User: Which part of the target does this binder cover? The target is the thiamine biosynthesis protein ThiS from Cyanobacteriota, and the binder is a nanobody, numbered here straight along its chain.
Target sequence: MAEQEASTGVRVLMTVPQKQEWHCAGGRRVKDILQELQMNPEATIAIANGTLLTPDEVVPEGTELEIRSAVSGGCNHEMHQV
Starting binder sequence: QVQLVESGGGLVQPGGSLRLSCAASGFTFSDGLMGWFRQDPGKEREFVAALNLRYGPTAYADSVKGRFTISRDNAKNTLYLQMNNPKPEDTAVYYCARKSNSGPNTSPEEYDYWGQGTQVTVSS

Folding the sequences together gives this model.
């Protein structure tokens, strides 16, 4: 009944390469949200409520979704085009 | 051929409201990322808000969250910035901007096209 748009959707927090906060529709799979944000799913990790989410998991309305870089060990990842 | 034309700027009192418009042409409006930036004299352009036109995600600078709302009217190819409860610190030239790739970004250097700007002055 008392519905408010302030908590509607999903709050997406990114800290790399820089801190950003985006809001998008909820009720979608993690991979669909990543596609909407034009994020590379092979390079990202999605976390909500302290739990790692798989790409197929549905993110409910009102969720805070944290997106982190999945590249944890590749510090010498230069732009090589071989 | 991309053209962005801002309007709706002017003088507003603190606690009032103002709506900026950005009429867009020369591209498919449902494609890309658009945003609002603002600039004080002698400073770099500062991010205010952005909207992914295809998918809908939005972002706001912390300084304007809860007061400003970005929106669009696809039938009119127009982007809006609703400015509620403006403060003197919001005084600036406001620019509408567009970037061709739609990935999330709040840096002005990532935007390819800019409007002429519209002055907003919040009286003290």
């Amino acid at each position: 009944m008392a519905e408010q748009e302030a908590s509607t959707g999903v709050r997406v927090l990114m800290t790399v390469p820089q801190k950003q906060e985006w809001h998008c529709a909820g009720g979608r799979r993690v991979k669909d949200i990543l596609q909407e944000l034009q994020m590379n799913p092979e390079a990202t990790i999605a976390i909500a409520n302290g739990t790692l989410l798989t790409p197929d998991e549905v993110v409910p309305e009102g969720t805070e979704l944290e997106i982190r870089s999945a590249v944890s060990g590749g510090c010498n990842h230069e732009m090589h085009q071989v | 051929q991309v053209q962005l034309v801002e309007s709706g700027g002017g003088l507003v009192q603190p606690g009032g409201s103002l709506r900026l418009s950005c009429a867009a042409s020369g591209f498919t409006f449902s494609d890309g990322l658009m945003g609002w930036f603002r600039q004080d004299p002698g400073k770099e352009r500062e991010f205010v808000a952005a909207l992914n036109l295809r998918y809908g995600p939005t972002a706001y600078a912390d300084s304007v969250k809860g007061r400003f709302t970005i929106s669009r009217d696809n039938a009119k190819n127009t982007l809006y910035l609703q400015m509620n409860n403006p403060k003197p610190e919001d005084t600036a030239v406001y620019y509408c901007a567009r970037k061709s790739n739609s990935g999330p970004n709040t840096s002005p250097e990532e935007y390819d096209y800019w409007g002429q700007g519209t002055q907003v002055t919040v009286s003290s």

Reply: It covers a strand centred on target W22, with neighbours Q20, E21, H23 and C24, plus M14 on another strand, E36 and L37 on a helix, and the nearby loop residues Q18, Q38 and M39. Binder L33, A50, A59 and P104 all lie against target W22, and binder K65 forms a salt bridge with target E21. Everything here, structures and changes in binding alike, is computed; nothing has been measured.

User: Start with T58V/A59P/N105D/T106F. In CDR2, T58 shares a backbone-to-backbone H-bond with target H23 and A59 sits on target W22. In CDR3, N105 makes slight contact with target Q18, Q20 and W22, while T106 H-bonds to Q18 and rests on Q20. Is predicted binding worse or better with this mutant?

Reply: Worse, by a large predicted margin, so the starting design remains the baseline. The model finds no dependable placement for the mutant, so there are no new contacts to read. Proline at 59 may strain the backbone beside T58, but four replacements came together and none can be singled out.

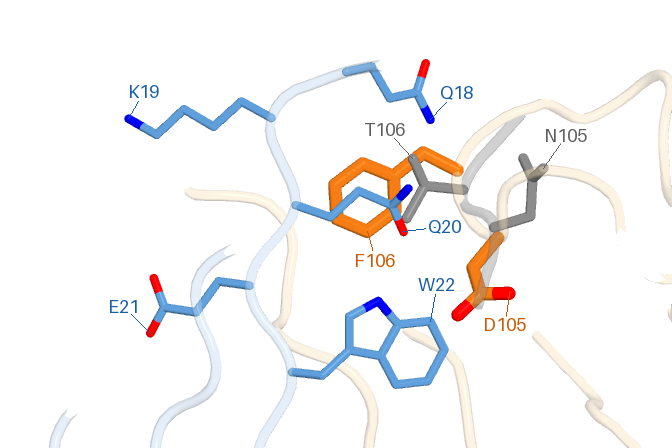
Close-up of N105D and T106F laid onto the earlier pose, with old side chains gray, new ones orange, and target Q18, K19, Q20, E21 and W22 blue. Here and below, any dashes link polar atoms that lie close in one sampled model; some don't hold up in repeat predictions, and the text doesn't count them.

User: Next, N52I. This CDR2 asparagine only grazes target W22 and E36. Is the replacement predicted to be favourable or unfavourable for binding?

Reply: Favourable, with a large predicted gain, and N52I joins the baseline. I52 now lies against target W22 and L37. The likely reason is that a greasy side chain suits these two hydrophobic residues better than a polar asparagine does.

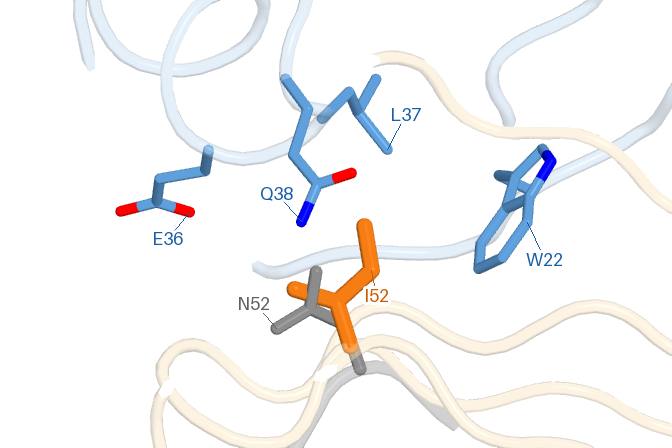
Close-up of N52I with target W22, E36, L37 and Q38.

User: I wonder whether A59I makes this a weaker binder in the predictions. A59, in CDR2, rests on target W22.

Reply: Yes, a much weaker one as predicted, so alanine stays. I59 actually touches more of the target, reaching Q20 and E21 as well as W22, but binder A50 loses its own contact with W22. The extra bulk probably disturbs the close fit around that tryptophan.

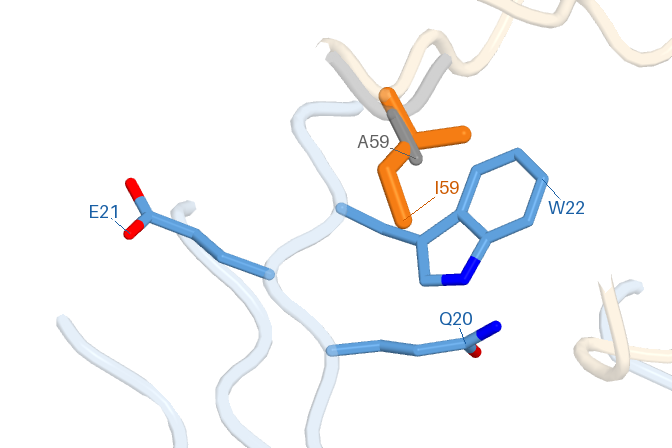
Close-up of A59I with target Q20, E21 and W22.

User: Would Y55K/A59Q/S102N/N105Y hurt the predicted grip on the target? Y55 packs against target E36 and A59 against W22. In CDR3, S102 lightly touches target Q38, and N105 lightly touches P17, Q20 and W22.

Reply: Yes, it is predicted to weaken binding greatly, and the baseline is unchanged. No reliable pose emerges, so the new contacts are unknown. Glutamine, like isoleucine, is bulkier than alanine at 59, which may contribute, but the four replacements cannot be separated.

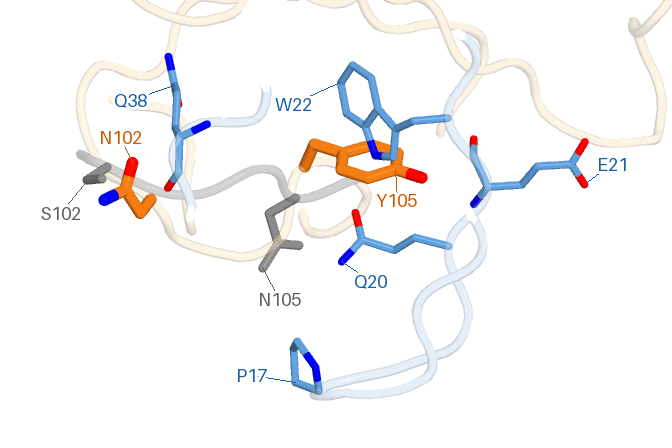
Close-up of S102N and N105Y laid onto the earlier pose, with target P17, Q20, E21, W22 and Q38.

User: Would L33D/S107V help or hurt the predicted interaction? L33, in CDR1, packs on target W22, and S107, in CDR3, H-bonds to target Q18.

Reply: Hurt, and badly, according to the prediction; neither replacement is kept. D33 leaves W22 and only brushes target Q38, while V107 has just a light touch on Q18. Binder N105 gains contact with W22, but P104 loses both W22 and M39. A charged aspartate is probably a poor substitute for leucine beside a tryptophan, though the share due to S107V is unknown.

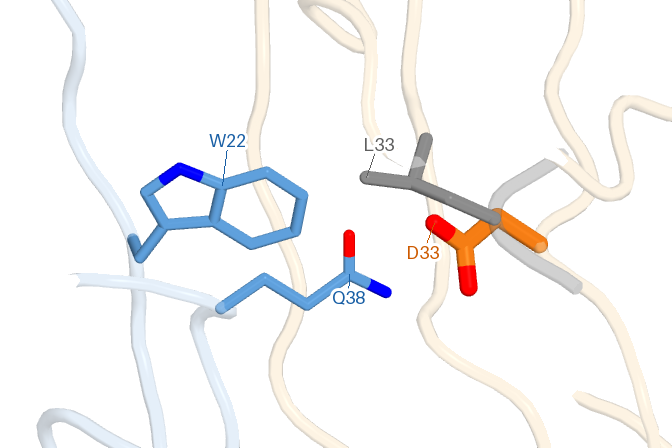
Close-up of L33D with target W22 and Q38.

User: Is predicted binding worse or better with L51D/G103E? L51, in CDR2, makes only slight contact with target W22, and the backbone of G103, in CDR3, H-bonds with the backbone of target Q38.

Reply: Much worse, as predicted, and the baseline holds. The model gives no trustworthy pose. Both replacements add negative charge to an interface that already includes target E21 and E36, which may be part of the problem, but the pair cannot be split.

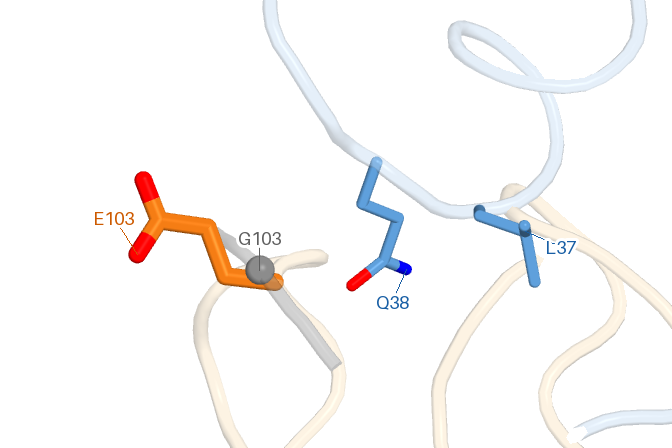
Close-up of G103E laid onto the earlier pose, with target L37 and Q38.

User: And A50I/G56L: favourable or unfavourable, in the predictions? Both sit in CDR2, where A50 packs on target W22 and G56 lightly touches H23.

Reply: Unfavourable, by a wide predicted margin, so both original residues stay. I50 still packs on W22 and L56 still only skims H23. Binder N105 even gains an H-bond to target Q18, and T106 now packs on Q20. The contacts therefore don't explain the loss; crowding from the larger side chains is one possibility.

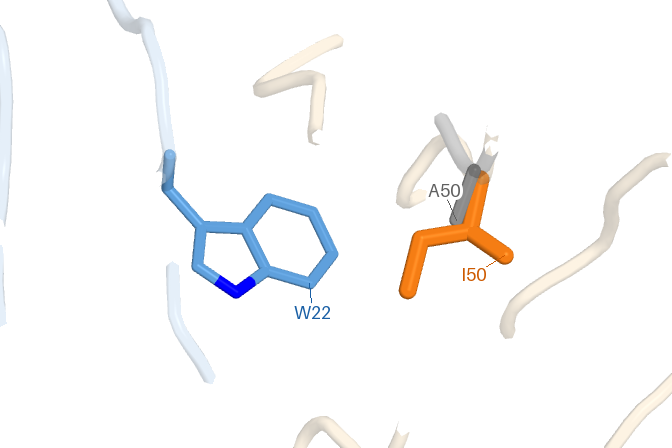
Close-up of A50I with target W22.

User: Might L51S/A59T/P104T/S107K make a weaker binder, as predicted? L51 grazes target W22 and A59 packs on it. P104, in CDR3, packs on target M14, W22 and M39, and S107 H-bonds to Q18.

Reply: Yes, far weaker in the prediction, and none of the four is carried forward. S51 still grazes W22. T59 keeps W22 and adds a side-chain H-bond to the backbone of target E21, yet binder A50 again loses W22. T104 gives up M14 and M39, although it touches L37 and its backbone H-bonds to Q20. K107 loses the H-bond to Q18. Threonine is more polar than proline, which may suit this greasy patch less well, but the blame cannot be divided.

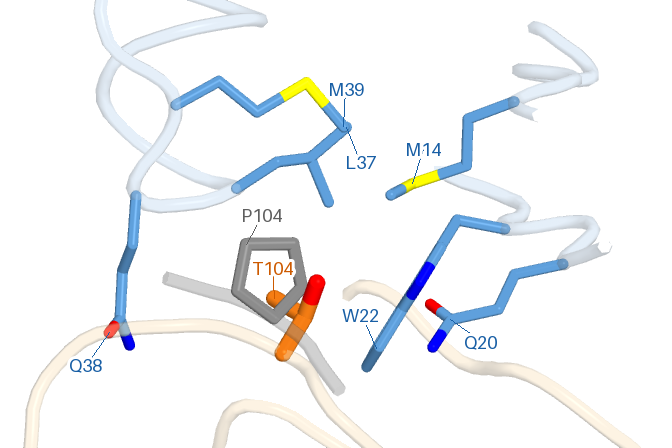
Close-up of P104T with target M14, Q20, W22, L37, Q38 and M39.

User: Would the I52Y/P104L mutant hurt the predicted grip? I52 packs on target W22 and L37, and P104 on M14, W22 and M39.

Reply: Yes, it is predicted to weaken binding severely, so I52 and P104 remain. Y52 moves off W22 and L37 to pack on and H-bond to target Q38. L104 keeps W22, adds L37 and a backbone H-bond to Q20, but drops M14 and M39. Trading hydrophobic contact at 52 for a polar partner probably costs something; how much P104L adds is unclear.

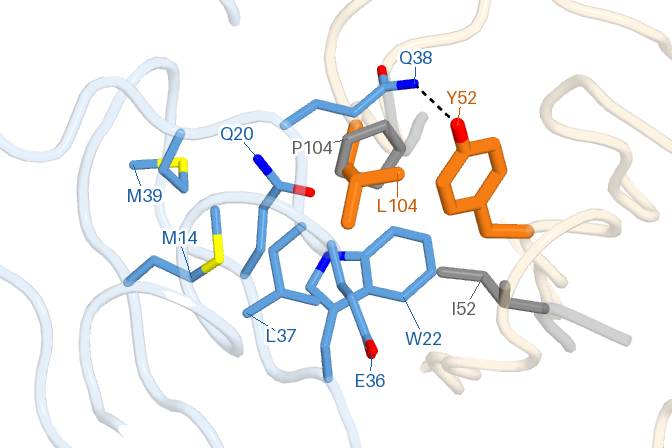
Close-up of I52Y and P104L with target M14, Q20, W22, E36, L37, Q38 and M39.

User: Does S107G alone help or hurt, in the predictions? S107 H-bonds to target Q18.

Reply: It hurts, by a plain rather than a large predicted margin, and serine is retained. G107 has no steady contact with the target, though binder T106 picks up an H-bond to Q20. Glycine has no side chain to replace the serine's H-bond, which likely accounts for the loss.

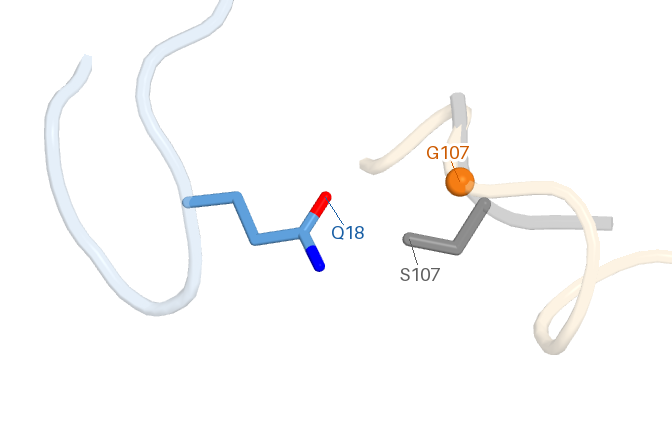
Close-up of S107G with target Q18.

User: Is predicted binding worse or better with L51P? L51 only grazes target W22.

Reply: Worse, with a large predicted loss, so L51 stays. The model settles on no clear pose. So slight a contact hardly explains so big an effect; proline's rigidity may upset the shape of the loop instead.

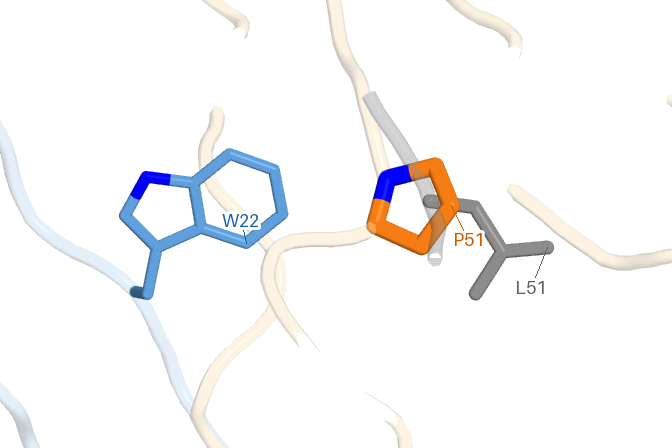
Close-up of L51P laid onto the earlier pose, with target W22.

User: Take A50I by itself, without G56L. A50 packs on target W22. Is it predicted to be favourable or unfavourable?

Reply: Unfavourable, again by a large predicted margin, and alanine keeps its place. I50 still packs on W22, and the same gains appear at binder N105 and T106 as in the double mutant. So A50I is enough on its own to spoil the prediction. The contacts don't show why, though a tight space around A50 would fit.

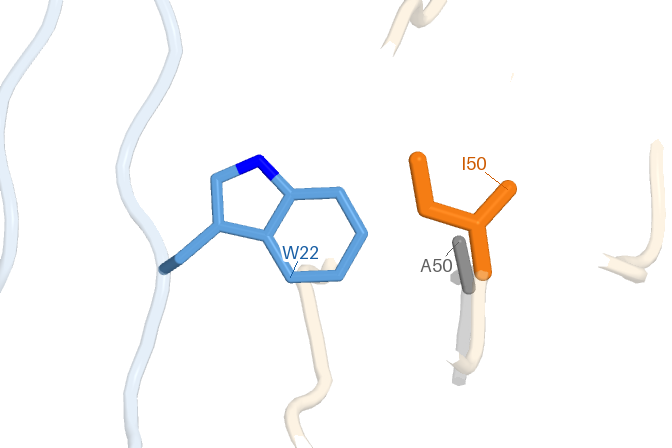
Close-up of A50I, the single replacement, with target W22.

User: Could P57Y/G103K make this a weaker binder, as predicted? P57, in CDR2, packs on target C24 and L37, and G103 has its backbone H-bond with Q38.

Reply: Not weaker; stronger, by a plain predicted margin, and both replacements enter the baseline. Y57 packs on target W22, C24, E36 and L37 and H-bonds to R28 and E36. K103 only lightly touches Q38, giving up the glycine's H-bond. Elsewhere, the backbone of binder Y55 gains an H-bond to R28 and S102 gains one to Q38, while I52 loses L37 and P104 loses M39. Tyrosine, both aromatic and polar, probably suits this mixed patch, but the effect of G103K is not isolated.

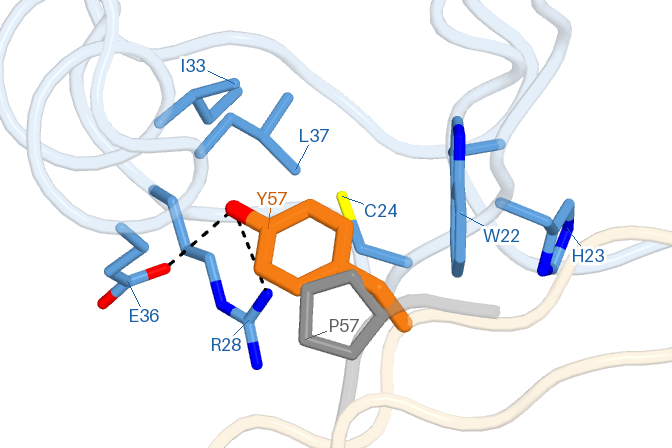
Close-up of P57Y with target W22, H23, C24, R28, I33, E36 and L37.

User: Would I52D hurt the predicted grip? I52 now packs on target W22.

Reply: Yes, it is predicted to weaken binding greatly, so isoleucine stays. D52 has no steady target contact, and the backbone H-bonds from binder Y55 to R28 and from P104 to Q20 disappear. A charged side chain is probably a poor match for the tryptophan.

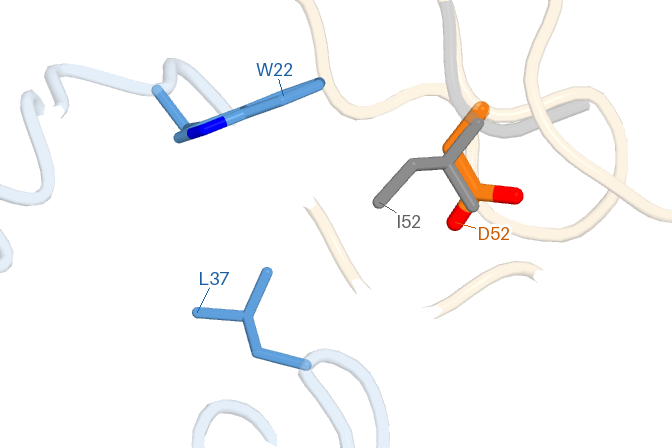
Close-up of I52D with target W22 and L37.

User: Would L33I/S102T/T106I/E110A help or hurt, in the predictions? L33 packs on target W22, S102 H-bonds to Q38, T106 lightly touches Q20 and W22, and E110, in CDR3, has no steady contact.

Reply: Help, by a plain predicted margin, and all four are carried forward. Binder I33 keeps W22. T102 packs on Q38 and its side chain H-bonds to the backbone of E36. I106 packs on Q18 and Q20, and A110 still touches nothing steadily. Binder P104 regains M39, and N105 H-bonds to Q18. The fuller contact from I106 may help, but no single replacement can claim the gain.

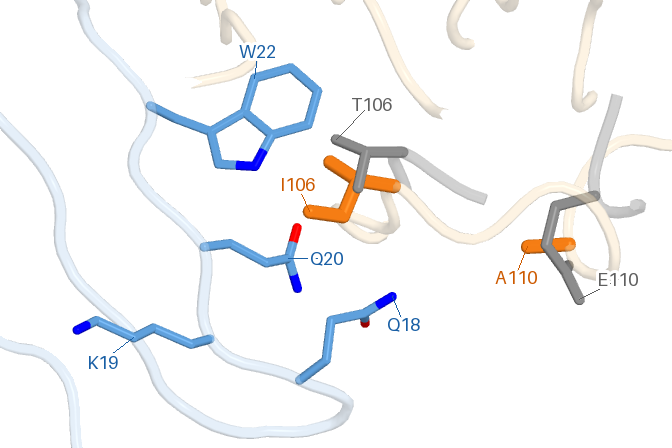
Close-up of T106I and E110A with target Q18, K19, Q20 and W22.

User: Is predicted binding worse or better with I52V/Y57N/T58S/A59M? I52 and A59 pack on target W22. Y57 packs on target W22, C24, I33, E36 and L37 and H-bonds to E36, and T58 keeps its backbone pairing with H23.

Reply: Worse, by a large predicted margin, and the baseline stands. V52 keeps W22 and S58 keeps its H-bond. M59 spreads over Q20, E21 and W22. N57 keeps W22, C24 and the H-bond to E36 but loses its packing on target I33, E36 and L37. Three H-bonds also vanish: binder Y55 to R28, P104 to Q20 and N105 to Q18. The smaller asparagine probably fills the patch less well, though the four replacements are not separated.

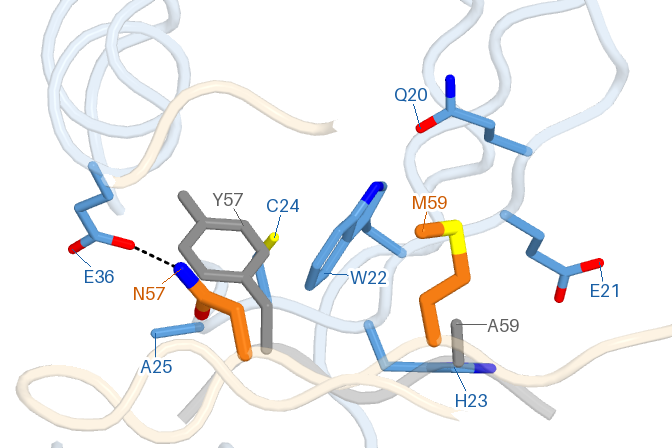
Close-up of Y57N and A59M with target Q20, E21, W22, H23, C24, A25 and E36.

User: Which design comes out best overall?

Reply: The one carrying L33I/N52I/P57Y/S102T/G103K/T106I/E110A, with a large predicted improvement over the start.
Final binder sequence: QVQLVESGGGLVQPGGSLRLSCAASGFTFSDGIMGWFRQDPGKEREFVAALILRYGYTAYADSVKGRFTISRDNAKNTLYLQMNNPKPEDTAVYYCARKSNTKPNISPEAYDYWGQGTQVTVSS

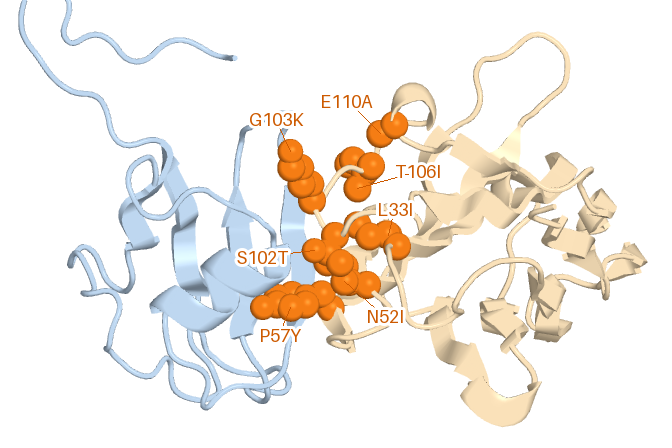
The whole final complex, with the target pale blue, the binder pale orange and the side chains that differ from the start as orange spheres.

User: So what does this target want from a binder?

Reply: Above all, the predictions favor a close hydrophobic fit around target W22. At 52, isoleucine is preferred to asparagine or aspartate; tyrosine and valine did poorly only alongside other replacements. At 33, leucine and isoleucine both hold W22, while aspartate loses it. Positions 50 and 59 favor small alanine: isoleucine alone is costly at either, even though it still touches W22. Leave L51 alone too, since proline there is harmful by itself.

At 57, tyrosine looks well suited to the mixed patch of C24, E36 and L37, though its gain came together with G103K. Proline at 104 is worth keeping against M14, W22 and M39, as threonine and leucine both fared badly, each in company. Threonine at 102 and isoleucine at 106 are promising beside Q38 and Q18/Q20, but they arrived together. S107 mattered when tested alone, though its H-bond to Q18 is not among the final design's main contacts. Keep the backbone pairing of T58 with H23 and the salt bridge from K65 to E21. Avoid negative charge facing W22, bulk at 50 or 59, and judging a replacement by how many residues it touches.